The target was an arsenate reductase from Methanomicrobiales, an enzyme of the kind that reduces arsenate to arsenite. The sequence used may be just one domain of the protein.

Target: MKQKVLFIGTNNAARTQMAEGYLRARYGDRYEACSAGIAPTALDPLAARMMGEIGVDISKQRAKDLALFDGKEMDYVVVLCAGGVCPMFPWAKETIHVDFPDPGRATGTPDKVMAAYRRSRDAVTAWLDGRFGVK

The starting design was an 89-residue minibinder: GLSLTEIFQKLLDLMEKLYKEGVISKKSIRKGNEVFKEYVKNTSEETGEKAGEHFEKVKEDRSGPDSKLKEEFDEAVEEYNEEFRRENQ

Backbone model:
Amino acid sequence: MKQKVLFIGTNNAARTQMAEGYLRARYGDRYEACSAGIAPTALDPLAARMMGEIGVDISKQRAKDLALFDGKEMDYVVVLCAGGVCPMFPWAKETIHVDFPDPGRATGTPDKVMAAYRRSRDAVTAWLDGRFGVK
Amino acid sequence: GLSLTEIFQKLLDLMEKLYKEGVISKKSIRKGNEVFKEYVKNTSEETGEKAGEHFEKVKEDRSGPDSKLKEEFDEAVEEYNEEFRRENQ
């Protein structure tokens, strides 16, 4: 039986979408990945582009309201709060708080913004490999 | 000391623990997340004040057993209110 993993963030636009897509693509035989935000917006096209660079297609993923998951028990809840406030979700067997850089706050040239997205992607994927990829 | 945002997060963390201990209800969690959502969408004096009102309401809830966790929550509510006034002067 696959273990359920919910990634929670603010907007469910970039970091949580990258995490959902990566876990599903690389470890979907063991994990059922989903993601949500307390104030959902839309899938960030730069996040989708950066995941495409490593062979993971997240273009069909959608920003989802955290309220859709109220009362649904998860094996793991991963809360992505980069220096901000995190919503409550008590329906988890284990809650993990993780602080990844928010690429949406990057400013400057297009190259600097893209580098911020790649750094965020690389941090997310490396953490997932270490936490969920072993065995 | 802690910033207003840090105290806000401390209060949410404590509410989650209080729920798991049976001290506060699922309704309090849902209402707290609604308050958080409005605060995140538009951080302002108005949304900060509404958050404080919710925390005071949870502080007044004495339906569960006495606990150090509830005492810690009540103290954090006072800390939130003090910092809120300081930042909005």

The site consisted mostly of loops, including target residues I38, A39, D65, D70 and the stretch from G84 to W91, along with L66 in a helix. The binder faced it with helices 1 and 2. All structures and binding effects described here were computed, not measured.

## K37E

After K37E, the binder was predicted to hold the target about as tightly as the starting design did. In helix 2, K37 had touched target I38 and formed a salt bridge with D65. Glutamate lost the bridge but kept I38 and reached A39, suggesting that the charge pair was dispensable. The mutation was not kept.

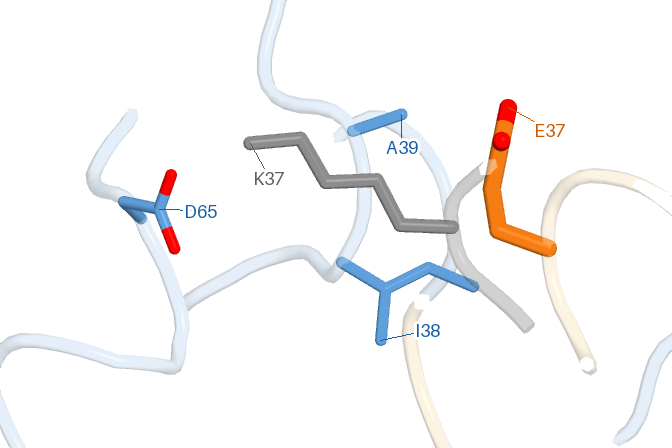
K37E beside target I38, A39 and D65, with the old side chain gray, the new one orange and target residues blue. Throughout, dashed lines are the polar contacts of just the one model drawn; the discussion ignores those that don't recur across predictions.

## E16Y

In the E16Y variant, predicted binding was much weaker than in the best design so far. E16, in helix 1, had rested against target P90. With tyrosine, the complex could not be modelled reliably, perhaps because the ring was too bulky.

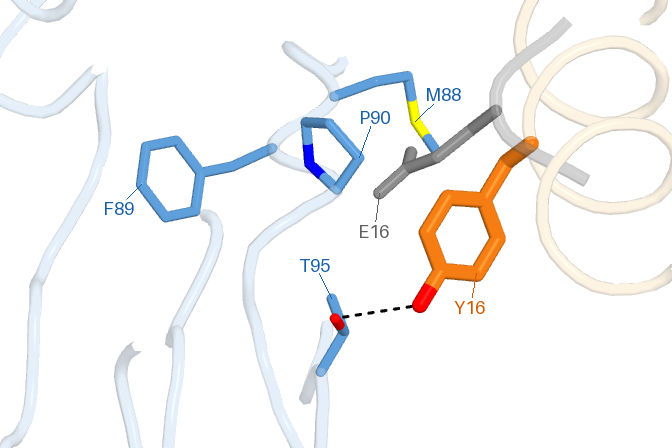
E16Y with target M88, F89, P90 and T95.

## I29S

I read I29S as a large loss for predicted binding. From helix 2, I29 had nestled against target M88, P90 and W91. The variant had no dependable placement, and small, polar serine probably left that greasy patch uncovered.

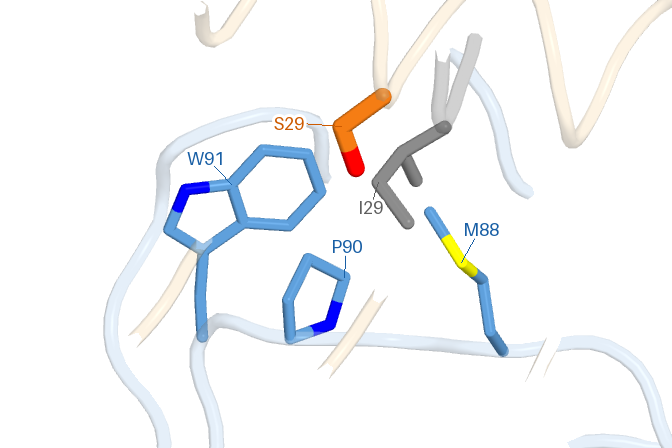
I29S with target M88, P90 and W91.

## Q9L

With Q9L, computed binding deteriorated sharply. Q9, in helix 1, had touched target V85 and C86 and hydrogen-bonded to the C86 backbone. Leucine, whose side chain cannot hydrogen-bond, kept only V85, so the missing polar link was a likely cause.

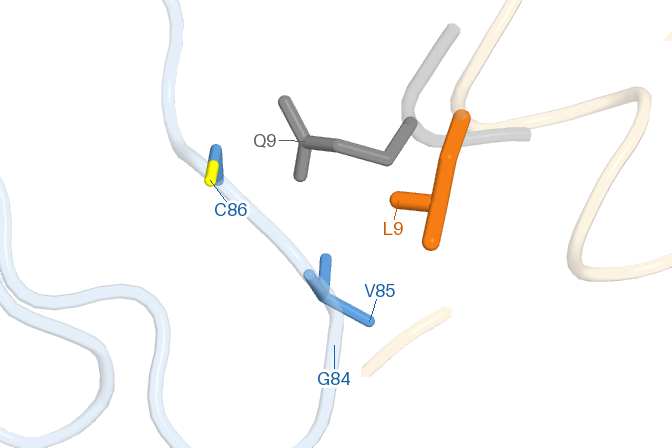
Q9L with target G84, V85 and C86.

## R30A

After R30A, the binder was expected to grip far more loosely. R30, in helix 2, had formed a salt bridge with target D70, whereas alanine made no lasting contact, and binder E16 also left target P90. This design may have depended on a polar link to D70.

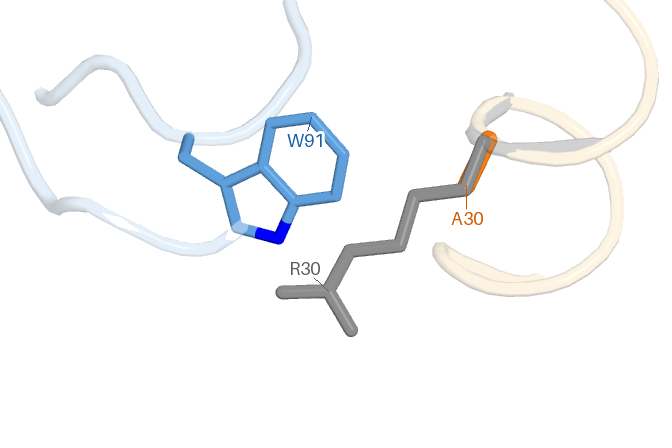
R30A near target W91, with the old binder laid onto the new pose.

## N33V

In the N33V variant, the modelled association was far weaker. N33, in helix 2, had sat against target I38 and M88 and hydrogen-bonded to the M88 backbone. No trustworthy arrangement emerged with valine, which lacks the amide needed for that bond.

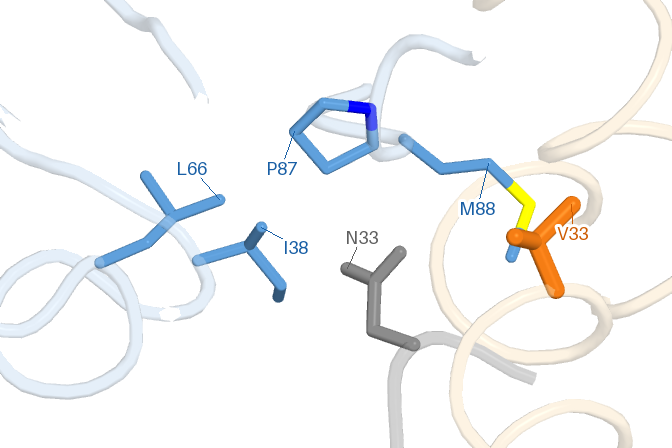
N33V laid onto the earlier design's pose, with target I38, L66, P87 and M88.

## I29W

To my eye, I29W was a major setback for predicted binding. Tryptophan gave no reliable complex where isoleucine had fitted against target M88, P90 and W91. Taken with I29S, this suggested that the spot required the right size as well as hydrophobicity.

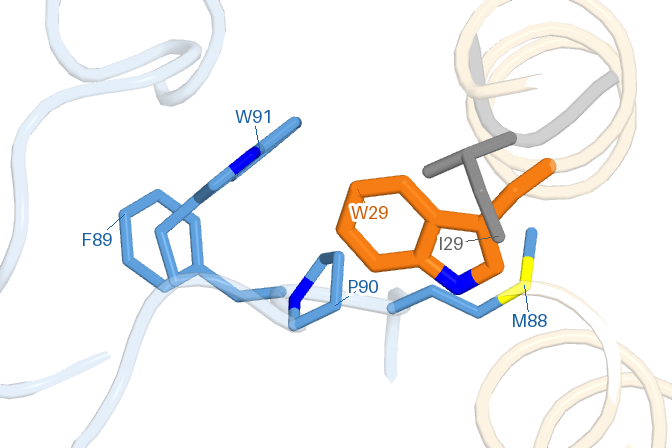
I29W laid onto the earlier design's pose, with target M88, F89, P90 and W91.

## N33D

With N33D, predicted binding fell steeply, and the binder's placement became uncertain. Aspartate has nearly the shape of asparagine, but it is charged and cannot donate a hydrogen bond. Both mutations here therefore pointed to the amide and its bond with the target M88 backbone.

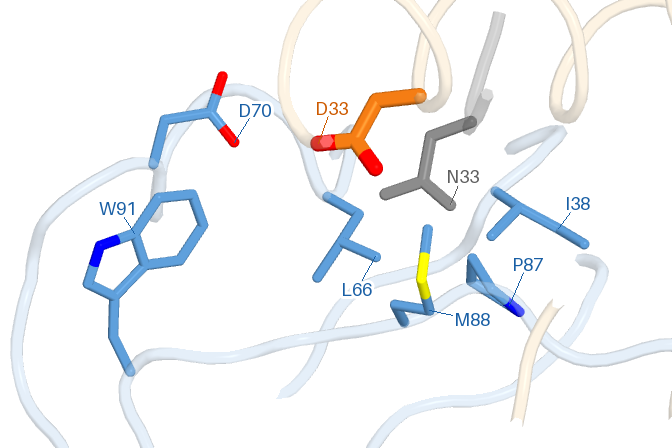
N33D with target I38, L66, D70, P87, M88 and W91.

## G32K

After G32K, the computed hold on the target was much looser. G32, in helix 2, had only grazed target M88, and lysine yielded no credible docking. Glycine may have been leaving room that a long, charged side chain took away.

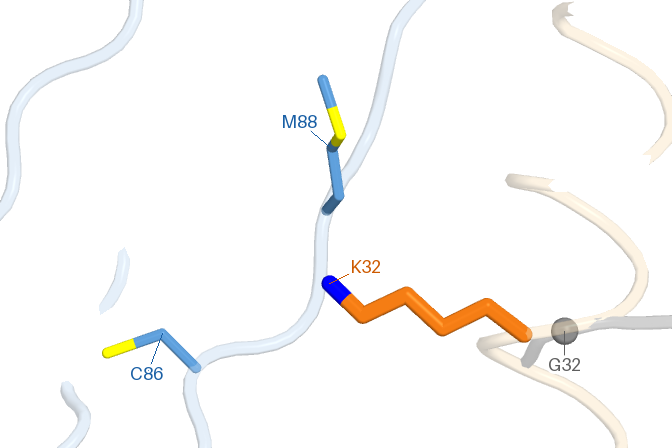
G32K with target C86 and M88.

## K26R

In the K26R variant, predicted binding was much stronger. K26, in helix 2, had leaned on target W91. Arginine kept that contact and added a salt bridge to D70, although binder E16 left target P90. The broad guanidinium group plausibly let one side chain engage both the ring and the acid. This became the best design so far.

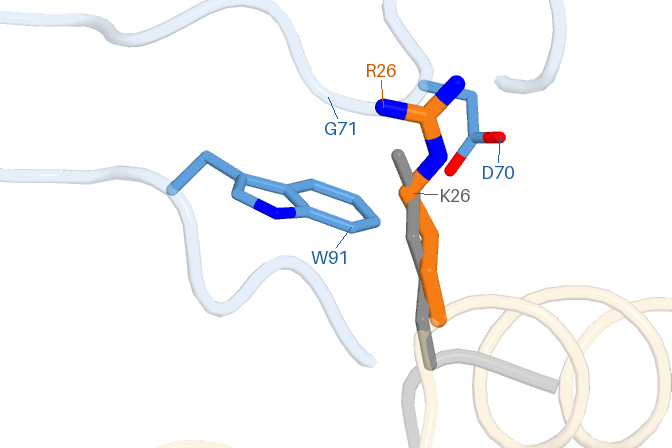
K26R with target D70, G71 and W91.

## F36T

I read F36T, added to K26R, as a clear gain for predicted binding. In helix 2, F36 had touched target I38, V85, C86 and P87, while threonine touched only V85. Binder Y39 also reached V85, as binder T5 and Q9 lost contact with it. The smaller residue may have let the helices settle better, though the contacts alone did not explain the gain. Both mutations were carried forward.

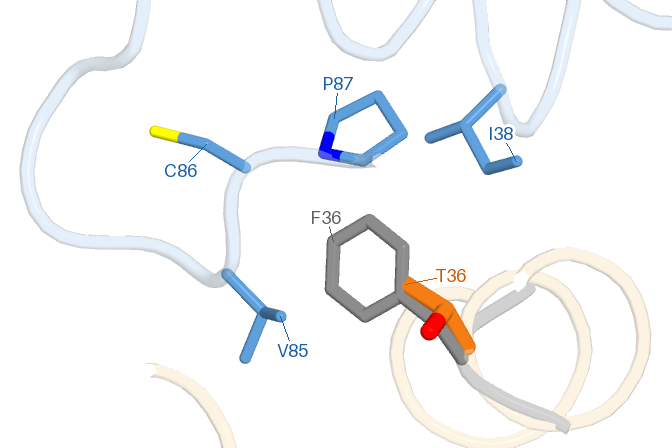
F36T with target I38, V85, C86 and P87.

## L12F

With L12F, modelled binding dropped far below that of the best design so far. L12, in helix 1, had lain against target M88, and phenylalanine touched both M88 and V85. The added contact did not account for the loss, but the rigid ring may have crowded the interface.

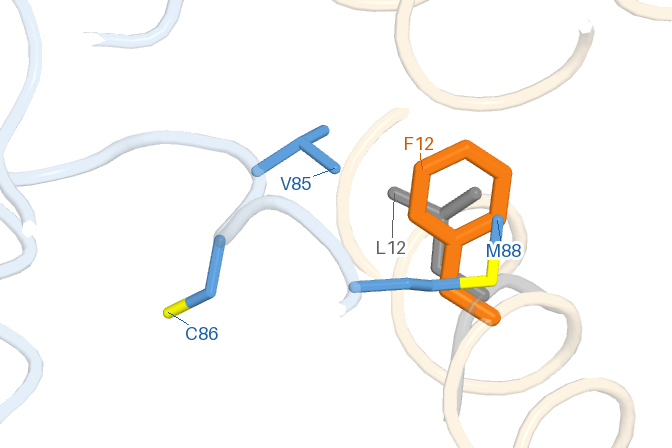
L12F with target V85, C86 and M88.

## K20R

After K20R, the binder was predicted to hold on about as tightly as before. K20, in helix 1, had rested on target P90, which arginine merely brushed. That contact seemed to matter little, and lysine was retained.

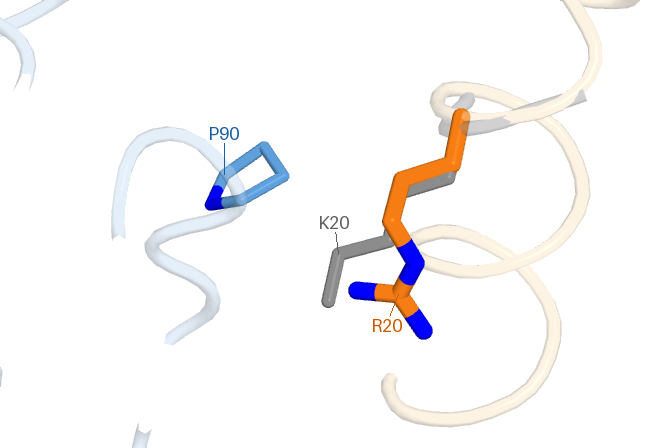
K20R with target P90.

## M15W

In the M15W variant, the computed association was weaker. Both side chains touched target M88 from helix 1. With tryptophan, however, binder E16 lost a hydrogen bond to the target F89 backbone while regaining P90, and binder R26 lost one to the D70 backbone. The larger ring probably nudged the binder out of register.

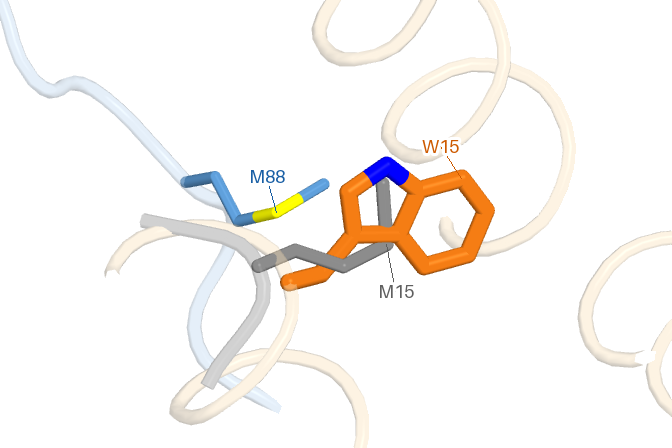
M15W with target M88.

## Q9E

As I see it, Q9E was a loss for predicted binding. Glutamate touched target V85 but gave up glutamine's contact with C86 and the hydrogen bond to its backbone. Binder R26 also lost its bond to the target D70 backbone. Like leucine, glutamate has no side-chain donor, which could explain why both fared worse.

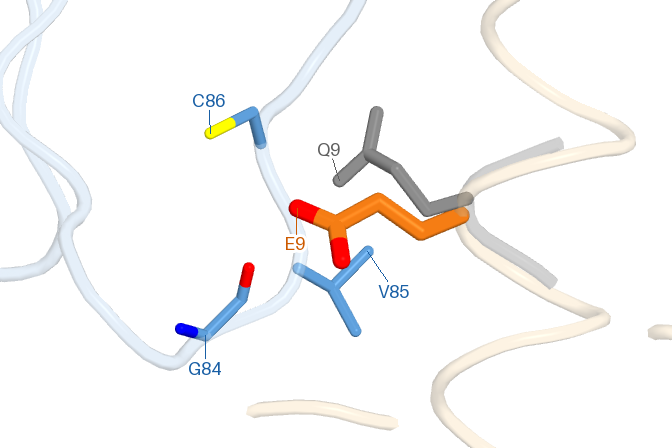
Q9E with target G84, V85 and C86.

## E16Q

With E16Q, predicted binding held steady. Glutamine reproduced the contacts that glutamate made in the best design so far, touching target M88 and hydrogen-bonding to the F89 backbone. Considered alongside E16Y, this suggested that shape mattered more than charge. The mutation was not adopted.

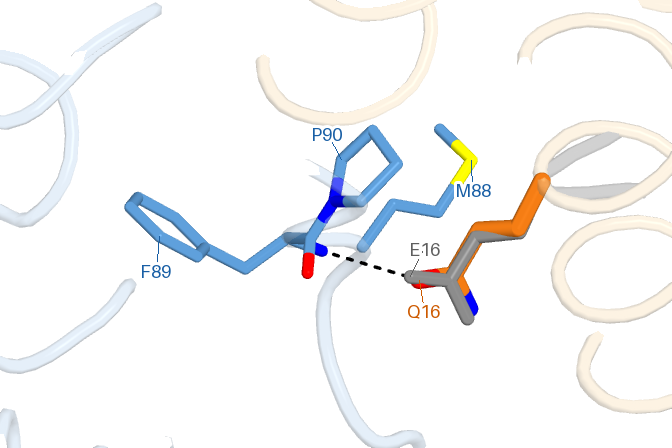
E16Q with target M88, F89 and P90.

## R26H

After R26H, the expected grip was about the same. In the best design so far, R26 touched target W91 and hydrogen-bonded to the D70 backbone. Histidine touched both residues and also hydrogen-bonded to D70, so a polar link seemed sufficient without a salt bridge. Arginine stayed.

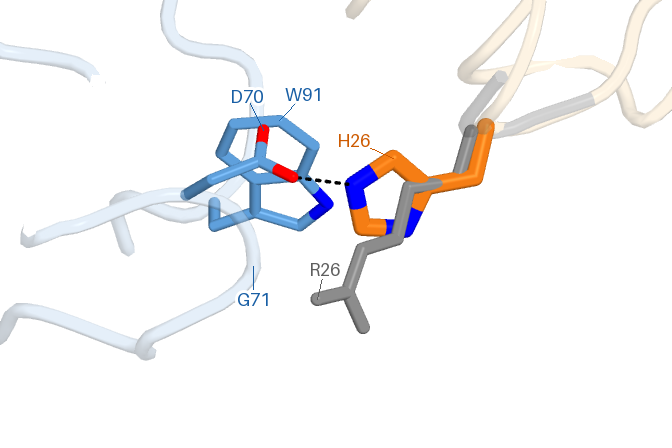
R26H with target D70, G71 and W91.

## R30Q

In the R30Q variant, modelled binding was essentially as strong as in the best design so far. By this stage R30 only skimmed target D70, as did glutamine. R26 may have taken over the link whose loss looked so costly in R30A, though glutamine and alanine were never compared in the same background. R30 was retained.

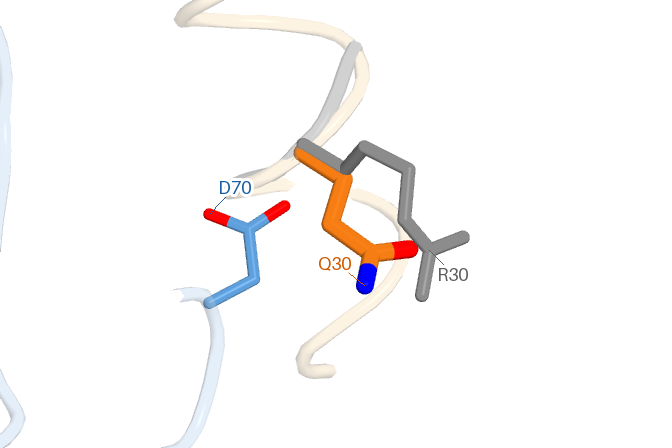
R30Q with target D70.

## What the predictions favored

The best design overall was K26R/F36T, with a confidently modelled interface and far better predicted binding than the start.

Final design: GLSLTEIFQKLLDLMEKLYKEGVISRKSIRKGNEVTKEYVKNTSEETGEKAGEHFEKVKEDRSGPDSKLKEEFDEAVEEYNEEFRRENQ

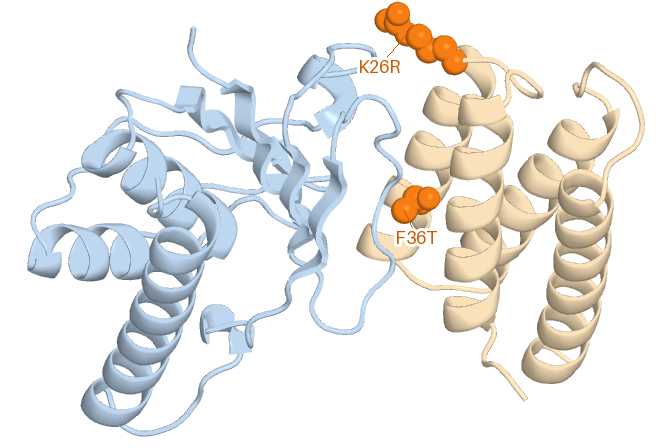
The whole final complex, with the target pale blue, the binder pale orange and the side chains that differ from the start as orange spheres.

The predictions favored a close hydrophobic fit around the target loop from V85 to W91. Binder L12, M15 and I29 met target M88, with I29 also covering P90 and W91. Binder F8 and Y39 lay against V85, and Y19 against P90 and W91, though these were never varied.

Polar contacts appeared to hold that fit in place. The models preferred amides at binder positions 9 and 33, bonded to the target C86 and M88 backbones, and accepted glutamate or glutamine at 16 for the F89 backbone. At 26 they favored a side chain that touched W91 while bonding to D70, either arginine or histidine. At 36, threonine outdid phenylalanine. Binder positions 20 and 37 tolerated the mutations tried, as did 30 when given glutamine in the later design.

The changes to avoid, on these predictions, were large aromatics at binder positions 12, 15, 16 and 29, serine at 29, lysine at 32, loss of the amide at 9 or 33, and removal of the binder's only polar link to target D70.